# Editing a minibinder against bacterial glycine cleavage system protein H

Target sequence: MKERKCPFLETKTVTFCKAFPVKMIPVDSMSSSKSLCNSTNFQECSLYNEVSHVDKGLETVRGFHLKADYYYHPKHLWVAPSREDENEARVGIDDLAGRLIGKVDRASVPGENLPVKENSICFLLHSGQRTVRLVAPANGVIDAVNPKVAADPSIINEDPYSEGWIFSMRLKGNALTGLYHKNVARKWLESEVERLQRAFASDLGMTATDGGEAITDISGRLTEAQWEKIISQFLG

Starting binder: MRAEDYVAFVGVDDDDKVHVQVFDAETREQVINIVADDAELDENGDADVYLDGKLVAEYRNDGDFWLSDDVR

This is the structural model for those sequences.
């Protein structure tokens, strides 16, 4: 007795990337042994990276990451008030600042109980022989210093909006007044990227972004004089 | 003390007391943490710090500082 299957029956295995919850990707593109999805190098996938940033509440503005519910000082520092106590806040630098500075290998941060004033020099970041002096983004008093930054300062570059907070502070008065937030922060960062693009175009023939992604080694392409000029224009 | 060996931070509290914190630049260990009775700060963040009428610290916003042996 012959097995009776419909001659039109076809069985297909469908593999999909759950980073695309509303679309299916053909099996041939994902099931290959050379596929990033099936390797230890999956973190090189642009979809993985895009979804990971969305899961962290990050946006992308002209190739630079932004956490829009944070408050931004014009010198590219952010302030993130605690949900439990809105007078307590974490402070860090934004993605653009980290890319301009370069890999941070040392941070000099004041200890607890130091009073700080908005726009006064507050802490130092180092990348090799390069030193950046950064201002306090708000009035207040230093509460704590991030021990992870002390142990590995490069986390400031790698995770600027979460693990890479630099210090916490107790805010004074209307400390968030005048800081950029939400749509204002998005438009501000867009204009900052445009300003950065103009600063680079005539001297280096390069862009700070390419196809909506930030260039990974902006600072490494600059002479010391060019770097100091850019740092002064954007962070200083 | 020389600025390249140390990093100093200066701030003024609500009682007009001047806080000076000094750290070893390499180890980041806090070497000095004082609250002075009087100070002169300018708009650039430069400071001259007095304890009992005696100059005990000078801080300059470009990273230069001096700290007297009396407060170590």
């Amino acid at each position: 007795m012959k097995e009776r299957k419909c001659p039109f029956l076809e069985t297909k295995t469908v593999t999909f990337c759950k980073a695309f919850p509303v679309k299916m990707i053909p099996v041939d593109s994902m099931s290959s042994s050379k596929s990033l999805c099936n390797s230890t190098n999956f973190q090189e996938c642009s979809l993985y990276n895009e979804v990971s940033h969305v899961d962290k509440g990050l946006e992308t503005v002209r190739g630079f990451h932004l956490k829009a519910d944070y408050y931004y000082h014009p010198k590219h520092l952010w302030v993130a008030p605690s949900r439990e106590d809105e007078n307590e806040a974490r402070v860090g630098i934004d993605d653009l600042a980290g890319r301009l500075i370069g890999k941070v290998d040392r941070a000099s941060v004041p200890g607890e109980n130091l009073p700080v004033k908005e726009n006064s020099i507050c802490f130092l970041l180092h990348s090799g022989q390069r030193t950046v002096r950064l201002v306090a983004p708000a009035n207040g008093v230093i509460d704590a210093v991030n021990p992870k930054v002390a142990a590995d300062p490069s986390i400031i570059n790698e995770d600027p909006y979460s693990e890479g907070w630099i210090f916490s502070m107790r805010l004074k008065g209307n400390a968030l007044t005048g800081l950029y937030h939400k749509n204002v922060a998005r438009k501000w960062l867009e204009s900052e990227v445009e300003r950065l693009q103009r600063a680079f175009a005539s001297d280096l023939g390069m862009t700070a972004t390419d196809g909506g992604e930030a260039i990974t080694d902006i600072s490494g392409r600059l002479t010391e004089a060019q770097w100091e000029k850019i740092i002064s224009q954007f962070l200083g | 003390m020389r600025a390249e060996d140390y990093v100093a931070f200066v701030g003024v509290d609500d009682d007009d007391k001047v806080h000076v914190q000094v750290f070893d630049a390499e180890t980041r260990e806090q070497v000095i943490n004082i609250v002075a009775d009087d100070a002169e700060l300018d708009e650039n963040g430069d400071a001259d710090v007095y304890l009992d009428g005696k100059l005990v610290a000078e801080y300059r916003n470009d990273g230069d500082f001096w700290l007297s042996d009396d407060v170590r």

All structures and binding outcomes here are computed, not measured.

## Step 1: V12H/D13E/Q21R/E26R

Problem: Is V12H/D13E/Q21R/E26R worth making in the starting binder?

Solution: Probably not; binding is predicted to fall sharply. Binder Q21 hydrogen-bonds to the backbone of target G111 and E112 and rests against L114, while the other edited residues make little or no contact. The variant has no reliable placement. Arginine may fit that backbone poorly, though its effect is not isolated. The starting binder remains the current lead.

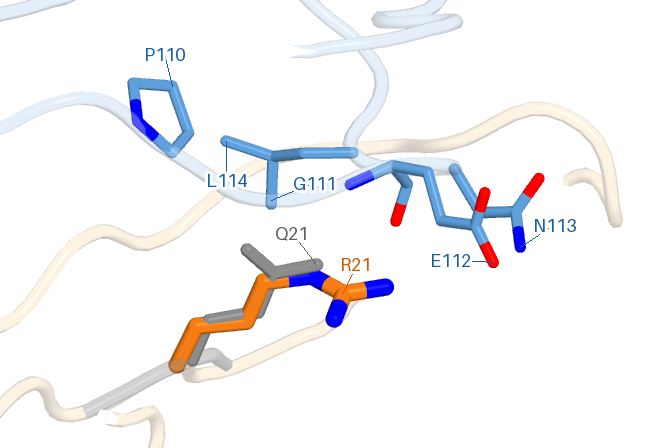
Q21R overlaid on the earlier pose near target G111, E112 and L114, with the old side chain gray, the new one orange and target residues blue. Each close-up shows one of several predicted models, with close polar atoms joined by dashes; the text goes by what most predictions agree on, which may be fewer bonds.

## Step 2: F9Y/D13E/D14E/D62T

Problem: Can F9Y/D13E/D14E/D62T be regarded as beneficial for engaging the target?

Solution: No, it is predicted to be highly detrimental and is dropped. Binder F9 sits against a largely nonpolar target patch including P110, L114 and C122, and binder D14 forms a salt bridge with target K172. No convincing complex emerges after the edits. Burying tyrosine's hydroxyl is one possible cost.

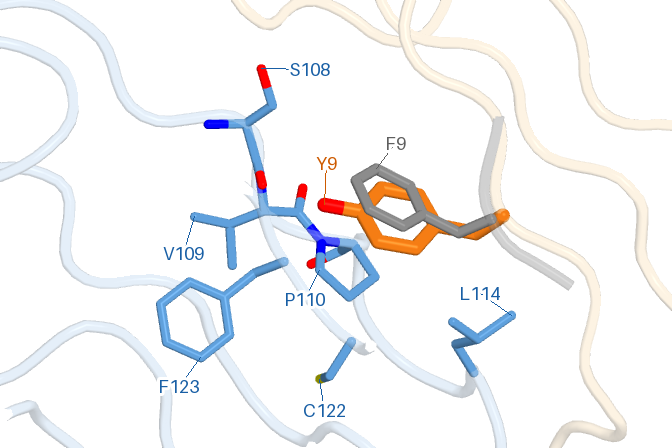
F9Y overlaid on the earlier pose near target P110, L114 and C122.

## Step 3: V18A/F23L/R28Q/D62N

Problem: Is there any binding penalty from V18A/F23L/R28Q/D62N?

Solution: None; a gain is predicted, and this variant becomes the current lead. Where binder R28 only grazes the target, Q28 lies against target strand residues A107 and S108 and hydrogen-bonds to S108. Binder position 23 shifts from target P110 to S108, and binder F9 gains target F123 and L124. Binder A18 makes no lasting contact, and position 62 loses its backbone hydrogen bond to target R133. Smaller side chains at 23 and 28 may let the binder settle closer, but the credit belongs to the set.

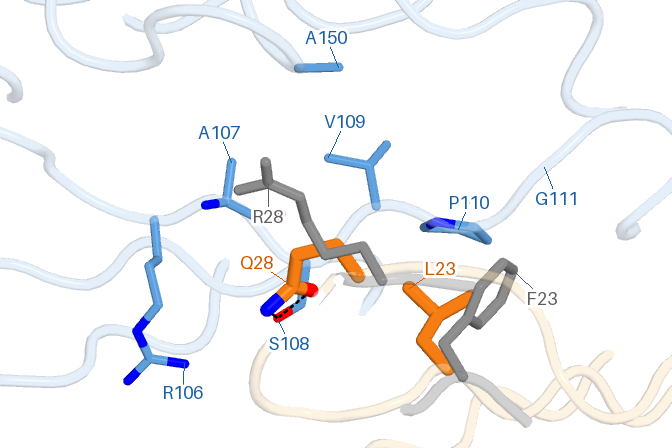
R28Q and F23L near target A107, S108 and P110.

## Step 4: F9V/H19S

Problem: Is it true, as a colleague thinks, that F9V/H19S binds more poorly than the current lead?

Solution: Yes, predicted binding is far weaker, and the edits are discarded. Binder F9 reaches target P110 and C122 through L124, while binder H19 leans on target P115. With both rings gone, the binder cannot be placed reliably, perhaps because valine and serine cover too little surface.

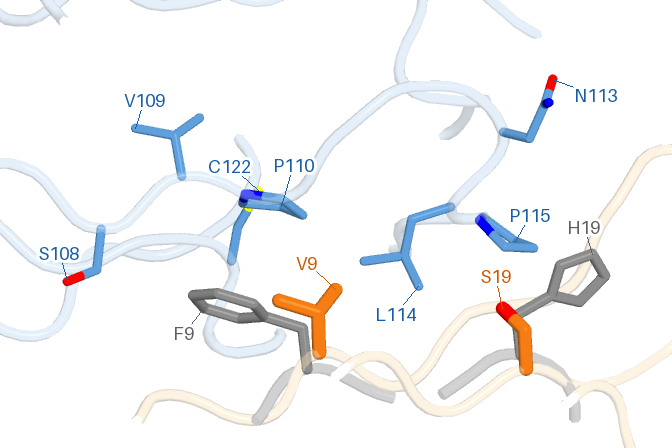
F9V and H19S overlaid on the earlier pose near target P110, P115 and C122.

## Step 5: G11D/A25V

Problem: Would G11D/A25V compromise the binder's hold on the target?

Solution: Yes, severely in the prediction, so the current lead stays. Binder G11, on the first strand, skims target L114 and P115, and the backbone of binder A25 hydrogen-bonds to target R106. The variant finds no dependable pose. Aspartate may push a charge against nonpolar surface, or branched valine may distort its loop.

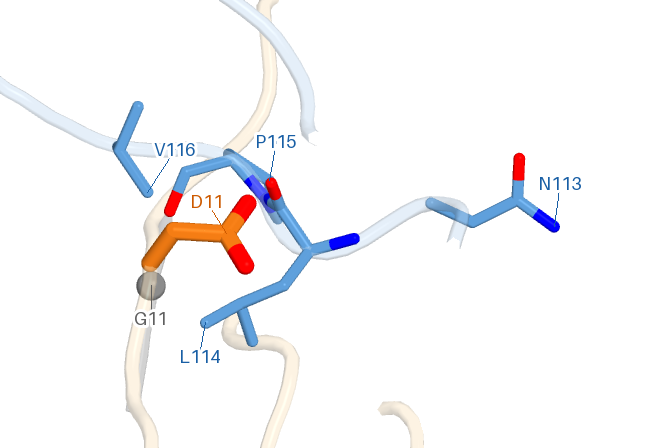
G11D overlaid on the earlier pose near target L114 and P115.

## Step 6: V12D/E26D

Problem: Is V12D/E26D worth adding to the binder?

Solution: Not for binding; little change is expected, and it is not kept. Before and after, binder position 12 only brushes target P115, and position 26 only brushes target R106. Such marginal contact probably explains the tolerance.

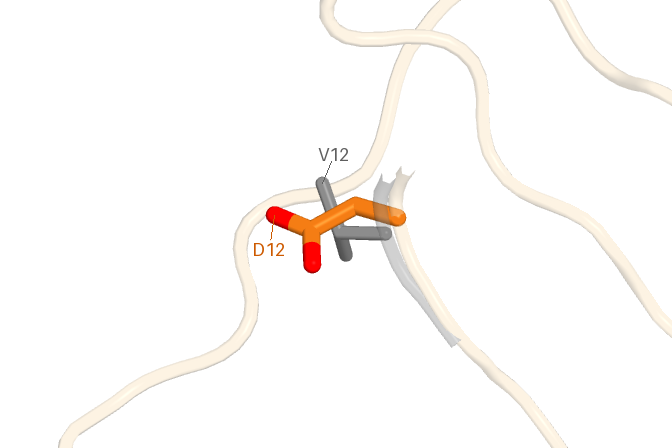
V12D, with no target residue close enough to draw.

## Step 7: Q21H/L23W

Problem: Does Q21H/L23W count as beneficial for target engagement?

Solution: No, it is computed to be very harmful and is rejected. Binder H21 keeps glutamine's hydrogen bond to the target backbone at G111 but loses the one at E112. Binder W23 meets target P110 instead of S108, and binder Q28 loses its hold on target A107 and S108. The bulky indole may prop this edge of the interface open.

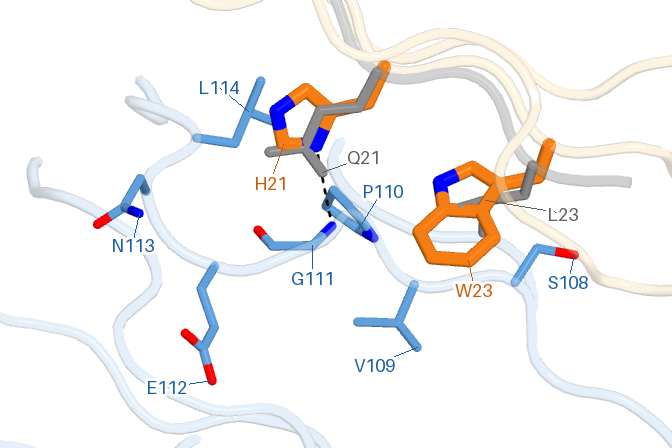
Q21H and L23W near target S108, P110, G111 and E112.

## Step 8: F9W/Q21H/L23R/N62H

Problem: Does F9W/Q21H/L23R/N62H carry a binding penalty?

Solution: Yes, a large predicted one, so the current lead stands. Binder W9, R23 and H62 make new hydrogen bonds to target C122, V109 and R133, respectively. However, binder H21 lacks glutamine's bonds to the target backbone, and binder V7, A25 and Q28 lose their respective interactions with target L124, R106 and A107. The new bonds apparently cannot repay the disturbed fit.

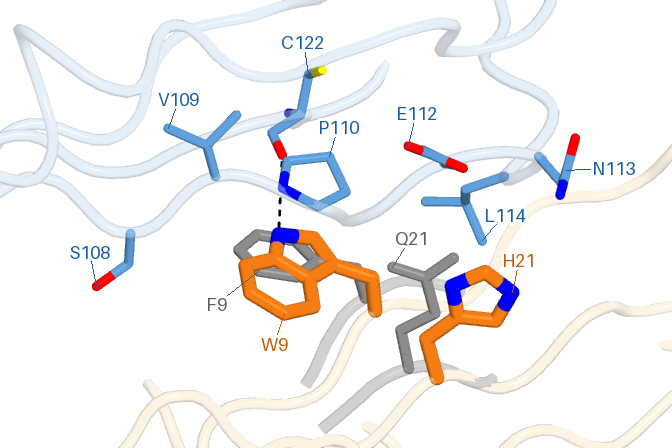
F9W and Q21H near target P110, L114 and C122.

## Step 9: V10A/H19Q/Q21T/Y59K

Problem: A colleague expects V10A/H19Q/Q21T/Y59K to weaken binding. Does the prediction agree?

Solution: Yes, by a wide margin, and the edits are dropped. Binder H19 and Q21 hold the second strand against the target between G111 and P115, whereas binder V10 and Y59 hardly reach the target. The variant's position is uncertain. Threonine may be too short to replace glutamine's hydrogen bonds.

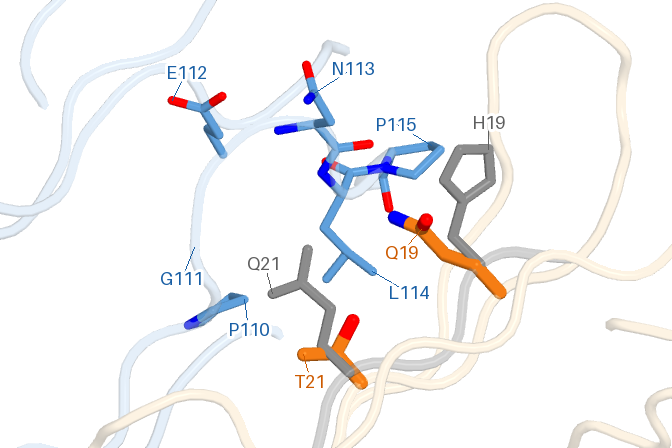
Q21T and H19Q overlaid on the earlier pose near target G111, E112 and P115.

## Step 10: F9L/Q28M/Q30Y/N61R

Problem: Is F9L/Q28M/Q30Y/N61R likely to loosen the binder's grip?

Solution: Yes, a much looser grip is predicted, and nothing carries forward. The binder gives up the broadly packed F9 ring and the Q28 amide that bonds to target S108. Binder N61, whose backbone bonds to target R133, also changes, as does peripheral Q30. Without a trustworthy pose, the new contacts are unknown.

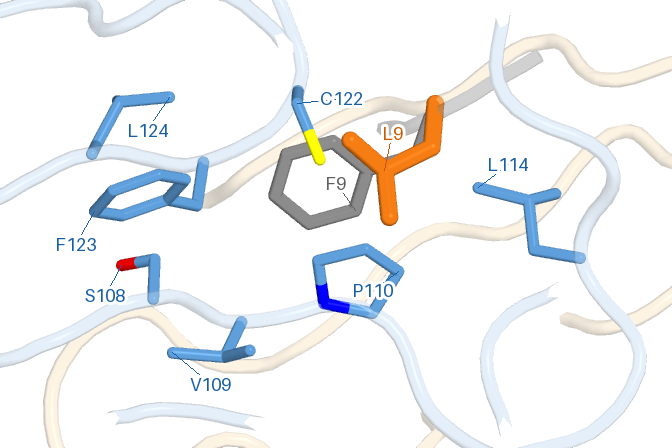
F9L overlaid on the earlier pose near target P110, C122 and L124.

## Step 11: V10Q/V12H/L23A/Y59F

Problem: Would V10Q/V12H/L23A/Y59F be worthwhile?

Solution: Probably not; binding is predicted to fall, so the current lead stays. Binder A23 no longer reaches target S108, and binder F9 and Q28 lose target L124 and A107, respectively. The other edited positions make faint contact at most. Leucine's moderate bulk may help seat its neighbours.

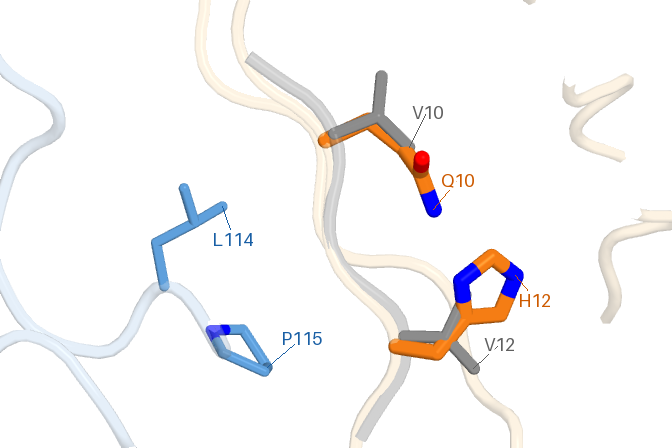
V10Q and V12H near target L114 and P115.

## Step 12: F9H/N61E

Problem: Can F9H/N61E be considered helpful for engaging the target?

Solution: No, it is modelled as detrimental and is set aside. Binder H9 hydrogen-bonds to the backbone of target C122 but lacks phenylalanine's packing against F123 and L124, and binder L23 loses target S108. Binder E61 keeps the backbone bond to target R133, which suggests that the smaller, more polar ring is the likelier cause.

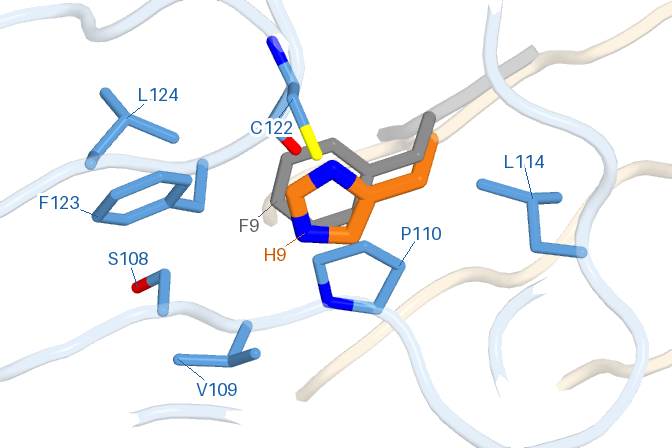
F9H near target P110, C122, F123 and L124.

## Step 13: F9S/V12L/Q28W/N61F

Problem: Is there a binding cost to F9S/V12L/Q28W/N61F?

Solution: Yes, a heavy cost is predicted, and the variant is discarded. No reliable complex remains to inspect. Serine probably leaves bare the target patch that binder F9 covers, while tryptophan may crowd target A107 and S108, where binder Q28 fits.

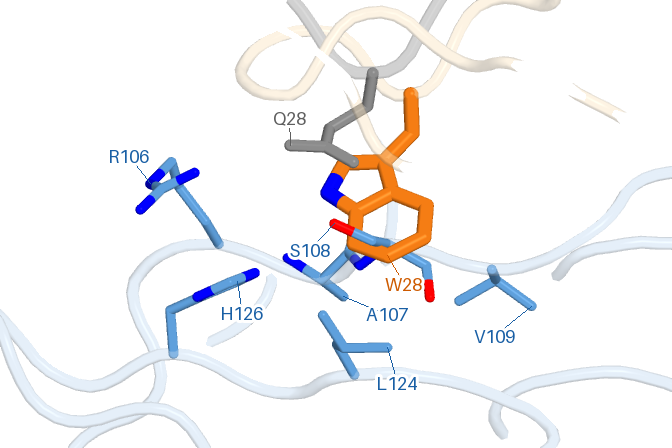
Q28W overlaid on the earlier pose near target R106, A107 and S108.

## Step 14: I34F/E58I

Problem: Is it true, as a colleague suspects, that I34F/E58I binds more poorly than the current lead?

Solution: No, it is predicted to bind more strongly and becomes the current lead. Binder positions 34 and 58, on the third and fifth strands, make no lasting target contact before or after, so their contacts do not explain the gain. Binder F9 now also reaches target V109 and L114. Both new residues suit beta strands and might steady the fold, but that is conjecture.

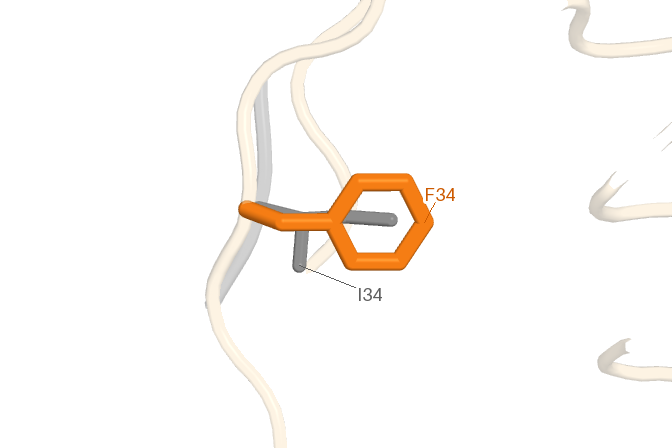
I34F, with no target residue close enough to draw.

## Step 15: F9L/Q28M

Problem: Would F9L/Q28M weaken the hold on the target?

Solution: Yes, greatly, according to the prediction, so it is not kept. Binder F9 spans target S108 through P110, L114 and C122 through L124, and binder Q28 bonds to target S108. The variant has no convincing placement. Both replacements are hydrophobic, so a flat ring, an amide or both may matter more than greasiness alone.

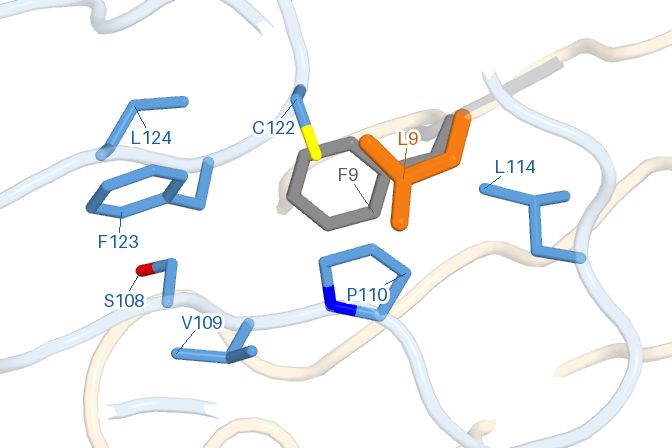
F9L overlaid on the earlier pose near target P110, L114 and F123.

## Step 16: F9Q/N61D

Problem: Is F9Q/N61D worth adopting?

Solution: Probably not; a steep fall in binding is predicted, and the current lead stands. The variant's contacts cannot be read with confidence. Binder N61 bonds to target R133 through backbone atoms that aspartate shares, so suspicion falls mainly on flexible, polar glutamine replacing the F9 ring.

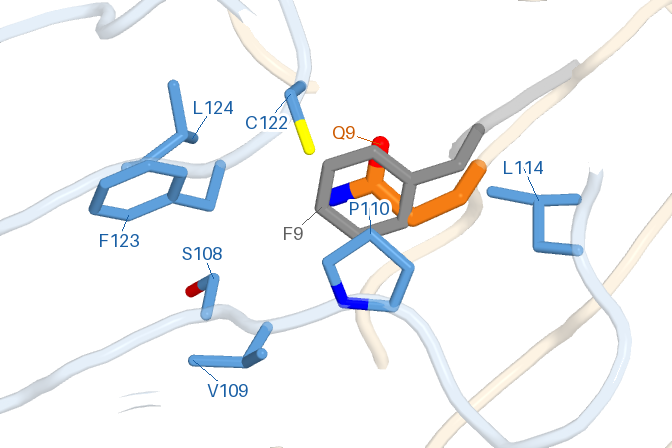
F9Q near target P110, L114 and C122.

## Step 17: Q21H/Q28N

Problem: Can Q21H/Q28N be regarded as beneficial for binding?

Solution: No, it is predicted to be strongly detrimental and is rejected. Binder H21 still lies against target G111 and L114 but makes no hydrogen bonds there. Binder N28 only grazes target A107 and S108, and binder F9 loses target L114. Asparagine keeps the amide but is one carbon shorter, suggesting that reach matters.

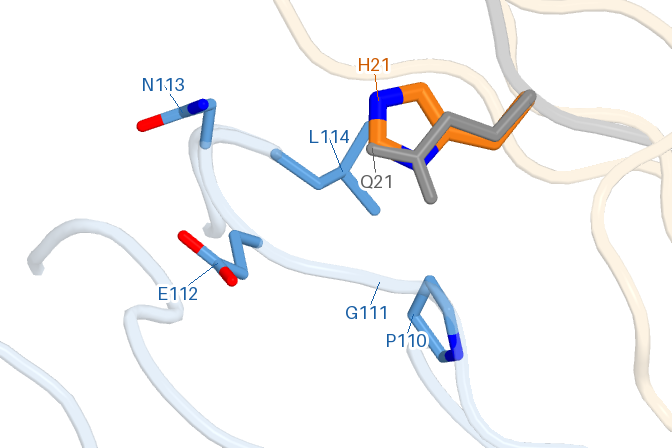
Q21H near target G111, E112 and L114.

## Step 18: D14E/Q28M

Problem: Does D14E/Q28M bring any binding penalty?

Solution: Yes, a penalty is predicted, and the current lead stays. Binder E14 preserves the salt bridge to target K172. Binder M28 rests against target R106 and S108 but lacks glutamine's hydrogen bond, a plausible source of the loss. Binder F9 and A25 also lose their respective interactions with target L114 and R106, although binder N62 gains a backbone bond to target R133.

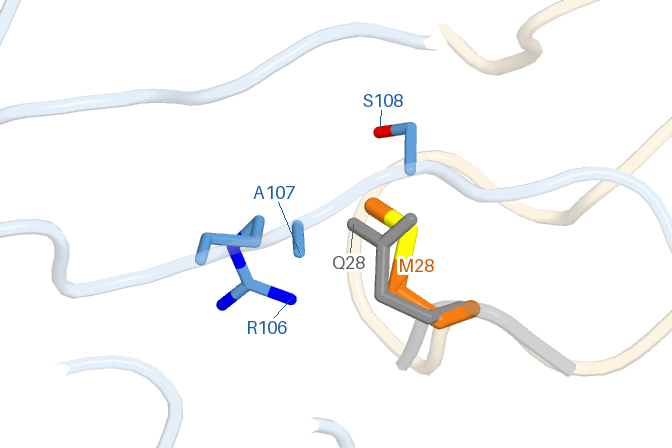
Q28M near target R106, A107 and S108.

## The resulting design: V18A/F23L/R28Q/I34F/E58I/D62N

The overall best design combines steps 3 and 14. It has a confidently modelled interface and is predicted to bind far better than the starting binder.

Final binder: MRAEDYVAFVGVDDDDKAHVQVLDAETQEQVINFVADDAELDENGDADVYLDGKLVAIYRNNGDFWLSDDVR

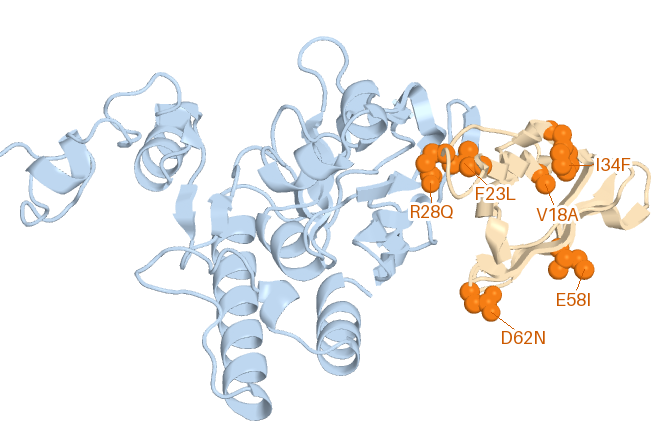
The whole final complex, with the target pale blue, the binder pale orange and side chains that differ from the start as orange spheres.

## What this target wants from a binder

The predictions favor phenylalanine at binder position 9, covering the target patch around P110, L114 and C122 through L124, with binder V7 alongside. They favor glutamine at 21 to bond with the backbone of target G111 and E112, and glutamine at 28 with a medium-sized leucine at 23 to engage target S108. Support comes from an acidic binder residue at 14 facing target K172, binder H19 against target P115, and backbone bonds from binder A25 and N61 to target R106 and R133.

The predictions disfavor smaller, larger or more polar replacements for binder F9, substitutes for either glutamine, and very small or bulky residues at 23. Because the edits always come in groups, each of these preferences is an inference.